Researcher: The nanobody covers a patch of helix, loop and strand on an ABM domain-containing protein from unclassified Chloroflexota, shown here possibly as a single domain.

Target: MIVVAAKLKAVEGKGDELEKEFRKLAPKVLKDPGAIIYVVHRKVDAPNEFLVYEKYESGEALKFHGSTEHFREFSKAIATLLDGRPEVGIYNELT

Starting nanobody: EVQLVESGGGLVQAGGSLRLSCVASGIPELSFYMAWYRQPPGNERDWVATILGGLTTYADSVKGRFTVSRDNAKNTLYLQMNSLEPEDTATYYCWDFLDQIWGQGTLVTVSS

Computed backbone of the complex, before any changes:
């Protein structure tokens, strides 16, 4: 199991727009082969900050997700919404 | 086996341009998450630019001067560097996030 945690920060005033893009993406990711979890969170006291928690069956499933048209379209759409680069980490599930 | 090889470094005058290449082998296409880093002499490795699917992002020090791009047909990631400054002198590395591998690096020296 491959877990991905991603933190994204929207430009001031663009948090709602970023949320809309995530709401379009998430159902599509869950149809990708080997995608188990894809949940998007908005930080409680910092509404421009987002946490994405993702789980995939394997590294190949994660690579497939990254090759999809819906991911490519999403990443283009959010280019003007982001303040800085996404912080992305890969994790082994311990429990 | 996945390997990354950087090239295109060299000596260039301040204000000049270079294009770096990072060729990937052992995979059918570039990873969707690639980055450029640089290590100035005697310093830590610094982030330069990221390409994540269709998203490109840049460090503030290079924004507007550097452009990351990819050519999937050639399995190649590019870094176009314009308006080079002596502070850009470093060994430049490409990085594949998904495979967790670095290239060997290519040296860029910018003279005043």
């Amino acid at each position: 199991m491959i877990v991905v945690a991603a933190k994204l920060k929207a430009v001031e005033g663009k948090g709602d727009e970023l949320e809309k893009e995530f709401r379009k993406l998430a159902p599509k990711v869950l149809k990708d082969p080997g995608a188990i979890i894809y949940v998007v969170h908005r930080k409680v006291d910092a509404p421009n900050e987002f946490l994405v928690y993702e789980k995939y069956e394997s590294g190949e499933a994660l690579k497939f997700h990254g090759s999809t048209e819906h991911f490519r379209e999403f990443s283009k759409a959010i280019a003007t919404l982001l303040d800085g680069r996404p912080e992305v980490g890969i994790y082994n599930e311990l429990t | 086996e996945v390997q990354l090889v950087e090239s295109g470094g060299g000596l260039v005058q301040a204000g000049g341009s270079l294009r770096l290449s990072c060729v990937a082998s052992g995979i059918p296409e570039l990873s969707f998450y690639m980055a450029w880093y640089r290590q100035p002499p005697g310093n830590e490795r610094d982030w330069v630019a990221t390409i994540l699917g269709g998203l490109t992002t840049y460090a503030d020090s290079v924004k507007g001067r550097f452009t990351v791009s990819r050519d999937n047909a050639k399995n190649t990631l590019y870094l176009q560097m314009n308006s080079l400054e002596p502070e850009d002198t470093a060994t430049y590395y490409c990085w594949d996030f998904l495979d967790q591998i670095w290239g060997q690096g290519t040296l860029v020296t910018v003279s005043s």

What lies on that patch?

Modeller: The target offers helical residues between L62 and A79, a loop carrying L82, R85 and P86, and a strand with V88 and I90. All structures and binding changes here are computed, not measured. Numbering is sequential along each chain. Mutations are always in the binder, and each round is compared with the parent sequence, the best design so far.

Researcher: In CDR2, L55 rests against target S75, A79, L82 and P86. What does L55T do?

Modeller: It underperforms badly in silico, with no reliable binding pose. Threonine is probably too short and polar to replace leucine's cover of this patch.

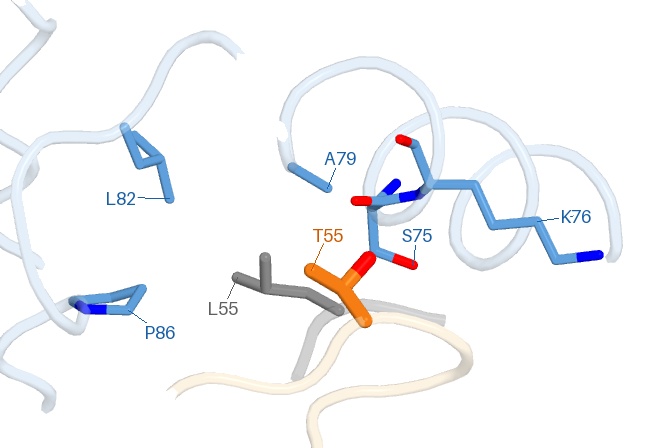
L55T overlaid on the parent pose near target S75, A79, L82 and P86, with the old side chain gray, the new orange and the target blue. Only one of the repeated predictions is pictured each time, with dashes for its possible hydrogen bonds; some don't hold up in repeat predictions, and the text doesn't count them.

Researcher: And F32A+Y33K+L55Y? In CDR1, F32 touches target L62, G66 and F71, while Y33 touches V88.

Modeller: This underperforms by a wide margin in silico and cannot be placed confidently. Losing both CDR1 rings may cost packing, but no mutation is isolated.

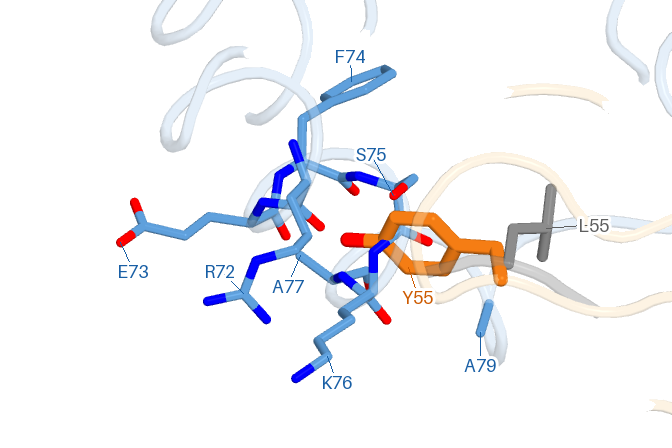
L55Y overlaid on the parent pose near target S75, K76 and A79.

Researcher: Next is Y33V+G54T+D99G. Besides Y33's contact, G54's backbone hydrogen-bonds to target S75, and D99 in CDR3 forms a salt bridge with K63.

Modeller: In silico it underperforms severely, and its pose is uncertain. Glycine cannot make the salt bridge, and threonine may strain the backbone at 54.

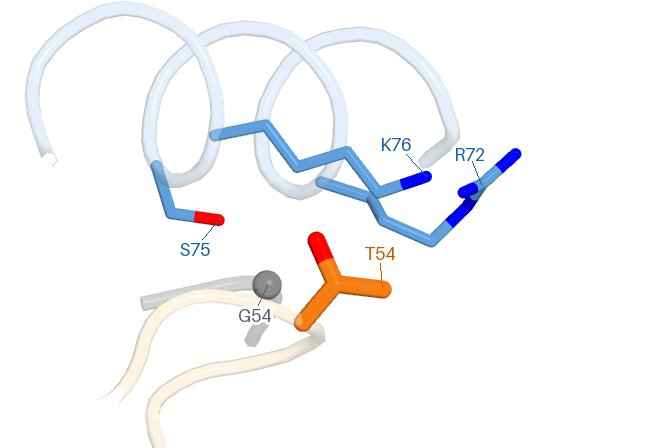
G54T overlaid on the parent pose near target R72, S75 and K76.

Researcher: What about F32Y+L55I+L98F? L98 lies against target L62 and K63, and the other two cover the patches already described.

Modeller: Conservative as it looks, it heavily underperforms in silico. No dependable pose emerges, so contacts cannot explain it; side-chain shape may matter.

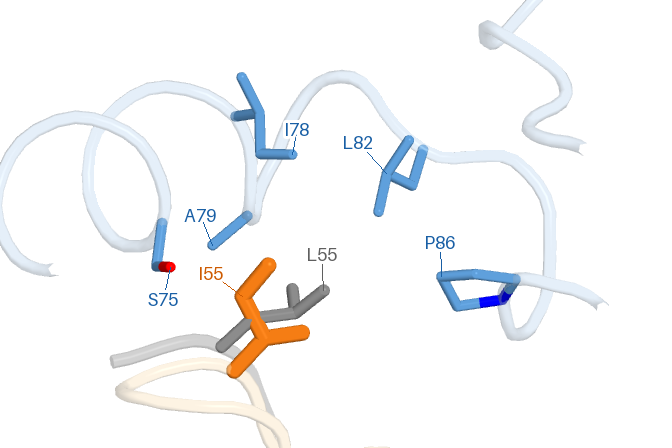
L55I beside target S75, A79, L82 and P86.

Researcher: F32N+G54S+L55N alters the residues facing target F71, S75 and L82. How does it fare?

Modeller: It greatly underperforms in silico, without a trustworthy pose. Asparagines probably suit those nonpolar contacts poorly, though serine could contribute.

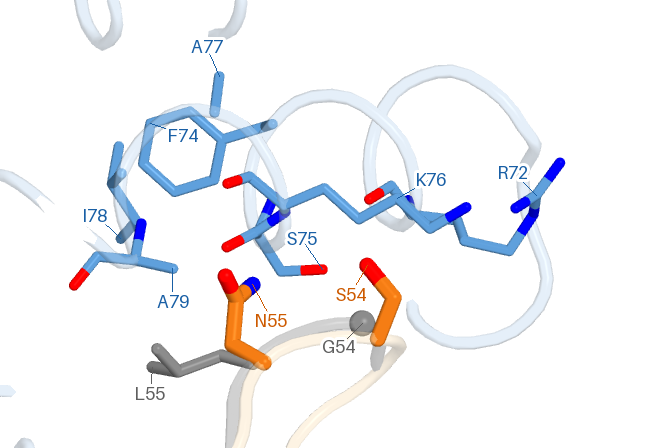
L55N and G54S overlaid on the parent pose near target S75, K76 and A79.

Researcher: And L55E alone, where leucine meets target A79, L82 and P86?

Modeller: The variant underperforms sharply in silico, and its placement is unresolved. A charge against nonpolar surface is likely costly.

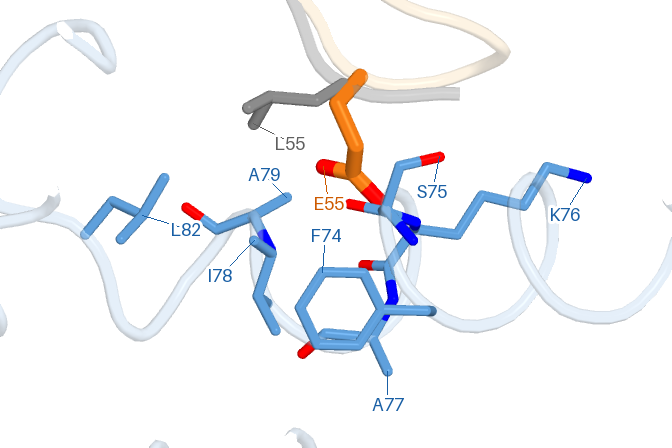
L55E overlaid on the parent pose near target S75, A79 and L82.

Researcher: Now L52F+L55T+T57F, all in CDR2. L52 touches target F71 and P86, L55 spans S75 to P86, and T57 touches R85.

Modeller: This outperforms the parent sequence in silico and replaces it. F52 adds target S75, F57 spreads across L82, G84, R85 and P86, and T55 keeps only A79. Binder Y33 gains a hydrogen bond to P86's backbone. The rings seem to take over leucine's job, which would explain why L55T is tolerated here but not alone.

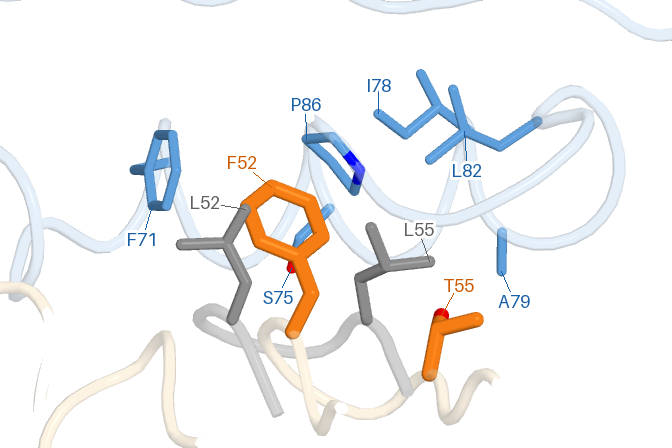
L52F and L55T beside target F71, S75, A79 and P86.

Researcher: In CDR3, F97 sits on target V88, G89 and I90. What comes of F97L?

Modeller: It outperforms in silico and is carried forward. L97 keeps V88 and I90 but drops G89. The contacts don't explain the gain; perhaps leucine fits the strand more comfortably.

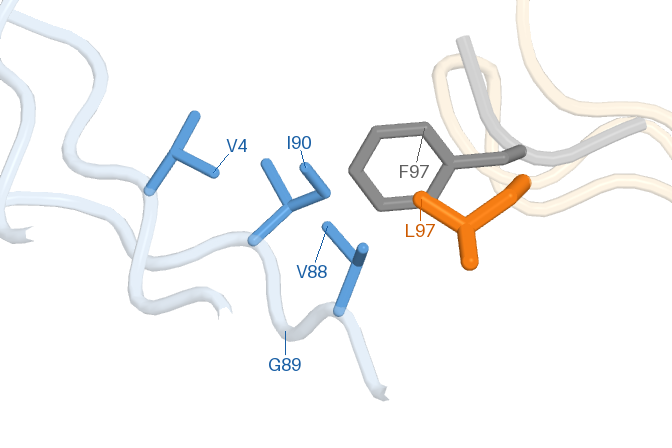
F97L beside target V88, G89 and I90.

Researcher: What about F32Q, at the ring touching target L62, G66 and F71?

Modeller: It underperforms in silico. Q32 touches F71 and R72, leaving L62 and G66. Binder F52 gains L82 and Q100 gains I90, but the G54–S75 hydrogen bond and the F57–P86 and L97–I90 contacts disappear. Losing the hold on L62 and G66 may shift the whole interface.

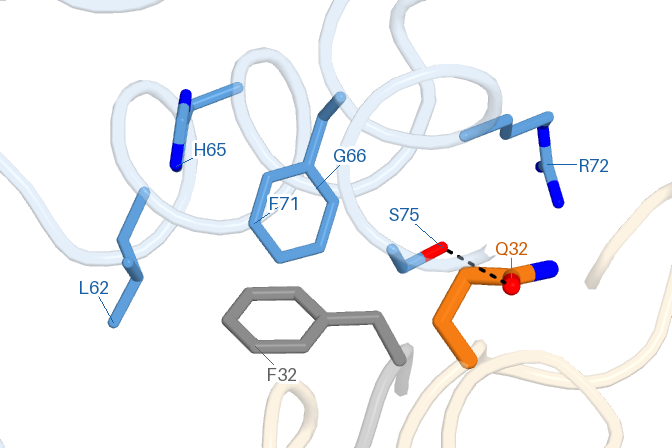
F32Q beside target L62, G66, F71 and R72.

Researcher: F57 covers target L82, G84, R85 and P86. And the reversion F57T?

Modeller: In silico, that underperforms drastically. T57 only grazes G84 and R85, and binder T50 loses R85, although T55 gains a hydrogen bond to S75's backbone. With leucine gone from 55, the ring appears essential for covering this loop.

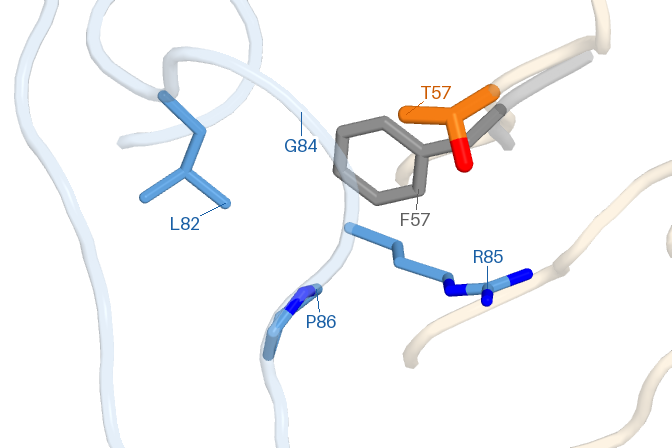
F57T beside target L82, G84, R85 and P86.

Researcher: Consider F32M+Y33H+F57Q. F32 meets the helical patch, Y33 meets target P86 and V88, and F57 meets the loop.

Modeller: It underperforms markedly in silico, yielding no credible pose. Losing F57 is a plausible cause, given the previous round, but the others may contribute.

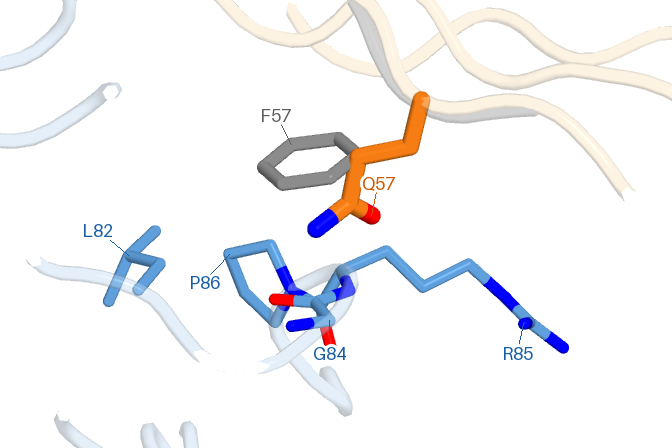
F57Q overlaid on the parent pose near target L82, R85 and P86.

Researcher: F52 lies against target F71, S75 and P86. What does F52E do?

Modeller: The mutant underperforms by a long way in silico. E52 retains only P86, while binder Y33 loses P86, hydrogen bond included, and T50 loses R85. A carboxylate probably suits this largely nonpolar spot poorly, unsettling its neighbours.

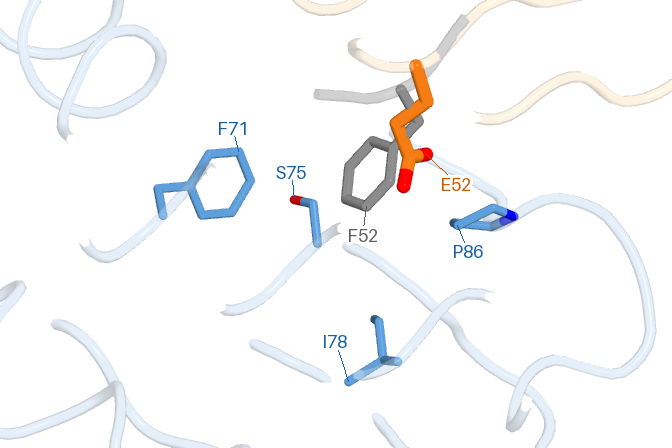
F52E beside target F71, S75 and P86.

Researcher: Next, F32H+T55G+L98V. F32 touches target L62, G66 and F71, T55 touches A79, and L98 touches L62 and K63.

Modeller: The combination outperforms in silico and becomes the parent sequence. H32 and V98 keep their predecessors' contacts, while G55 only brushes the helix. Binder F57 now reaches A79, D99 also packs against K63, and E29 gains a backbone hydrogen bond with K63. Smaller side chains may allow closer seating, though none earns individual credit.

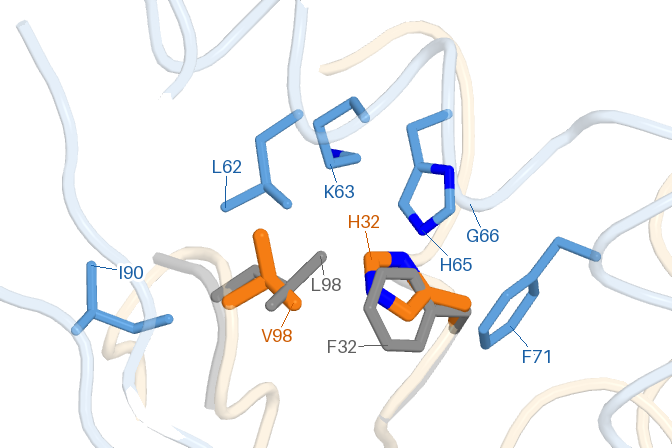
F32H and L98V beside target L62, K63, G66 and F71.

Researcher: And S31R+Y33L+G55E? S31 grazes target K63, Y33 hydrogen-bonds to P86 and touches V88, and G55 skims S75, K76 and A79.

Modeller: It underperforms steeply in silico, with no settled pose. Leucine cannot supply tyrosine's side-chain hydrogen bonding, and either new charge could add a penalty.

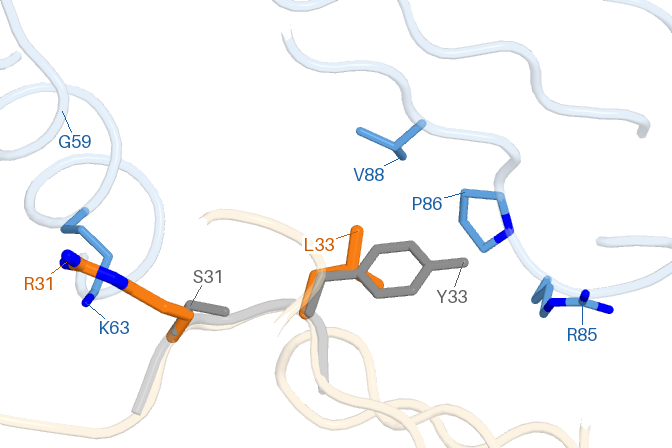
Y33L and S31R overlaid on the parent pose near target K63, P86 and V88.

Researcher: What of L30I+G53Y+L97P? L30 has slight contact with target K63, G53 has slight contact with F71 and S75, and L97 rests on V88 and I90.

Modeller: In silico it underperforms substantially. I30 makes no lasting contact, P97 only brushes I90, and Y53 takes up G66 and F71. Binder H32 loses L62 and G66 and hydrogen-bonds to R72. E29 trades its K63 bond for a salt bridge with R72, and V98 gains I90. Tyrosine may displace H32 while proline weakens the strand contact.

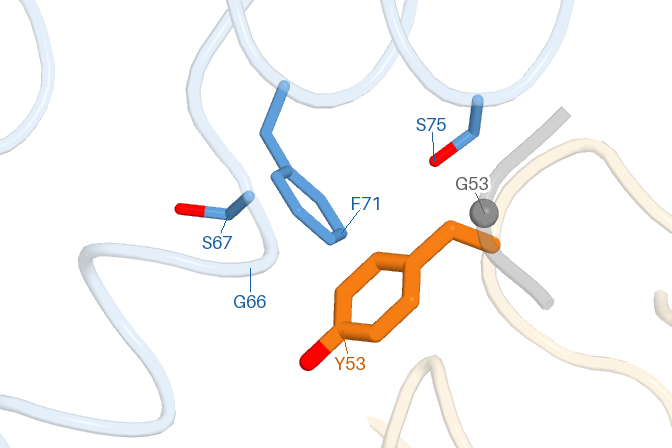
G53Y beside target G66, F71 and S75.

Researcher: Then I27P+H32M+F52Y? I27 skims target K63, H32 touches L62, G66 and F71, and F52 touches F71, S75 and P86.

Modeller: It roughly ties in silico, so the parent sequence stays. M32 and Y52 preserve those contacts, which may explain the tie. P27 has no consistent contact, and binder P28 picks up packing against K63 as D99 loses it.

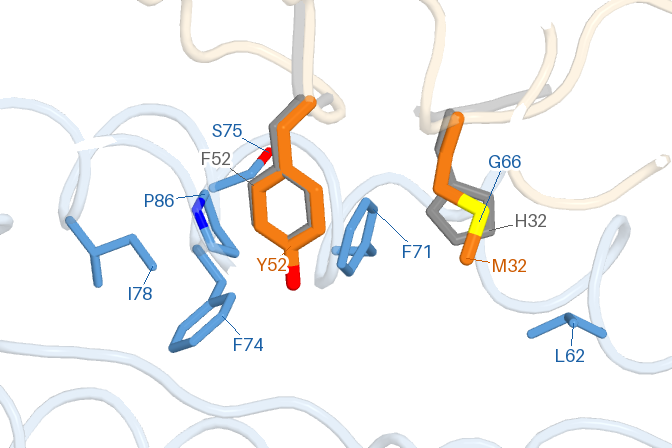
F52Y and H32M beside target L62, G66, F71, S75 and P86.

Researcher: And Y33H+G54H+F57V? Y33 holds target P86 and V88, G54 bonds to S75, and F57 covers A79 and the loop.

Modeller: That underperforms enormously in silico and lacks a convincing pose. Valine probably covers too little of the loop, though the histidines may also hurt.

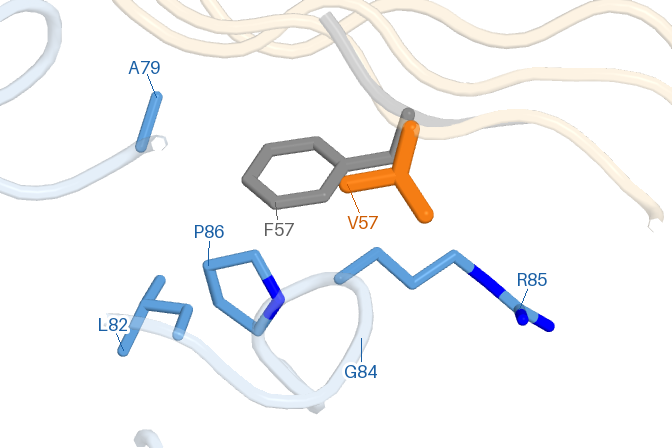
F57V overlaid on the parent pose near target A79, L82, R85 and P86.

Researcher: Which design comes out best overall?

Modeller: The one carrying F32H+L52F+L55G+T57F+F97L+L98V. It far outperforms the start in silico, with a confidently predicted interface.

Final sequence: EVQLVESGGGLVQAGGSLRLSCVASGIPELSHYMAWYRQPPGNERDWVATIFGGGTFYADSVKGRFTVSRDNAKNTLYLQMNSLEPEDTATYYCWDLVDQIWGQGTLVTVSS

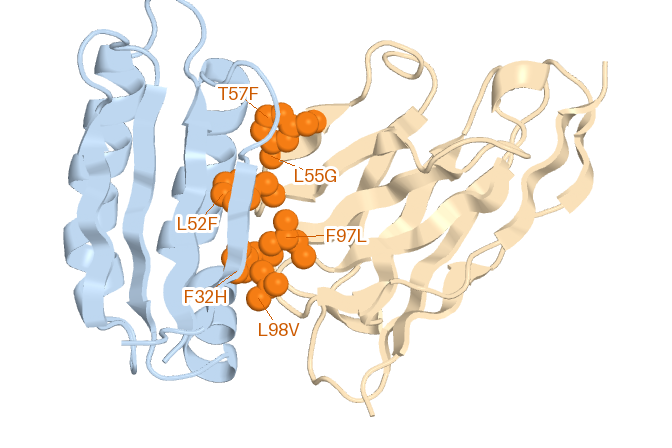
The final complex, with the target pale blue, the binder pale orange and side chains that differ from the start as orange spheres.

Researcher: So what does this target want from a binder?

Modeller: The predictions favor aromatic rings at binder 52, against target F71 and P86, and at 57, across the loop from L82 to P86. With both present, 55 can be tiny. Position 32 should cover L62, G66 and F71, as phenylalanine, histidine and methionine can. Leucine at 97 suits V88 and I90, and valine at 98 fits against L62 and K63.

They also favor keeping Y33 and G54 for their hydrogen bonds and D99 for its salt bridge, though these only change alongside other mutations. They disfavor glutamate at 52 or 55, glutamine at 32, shrinking 57, and giving up L55 before other side chains cover its patch.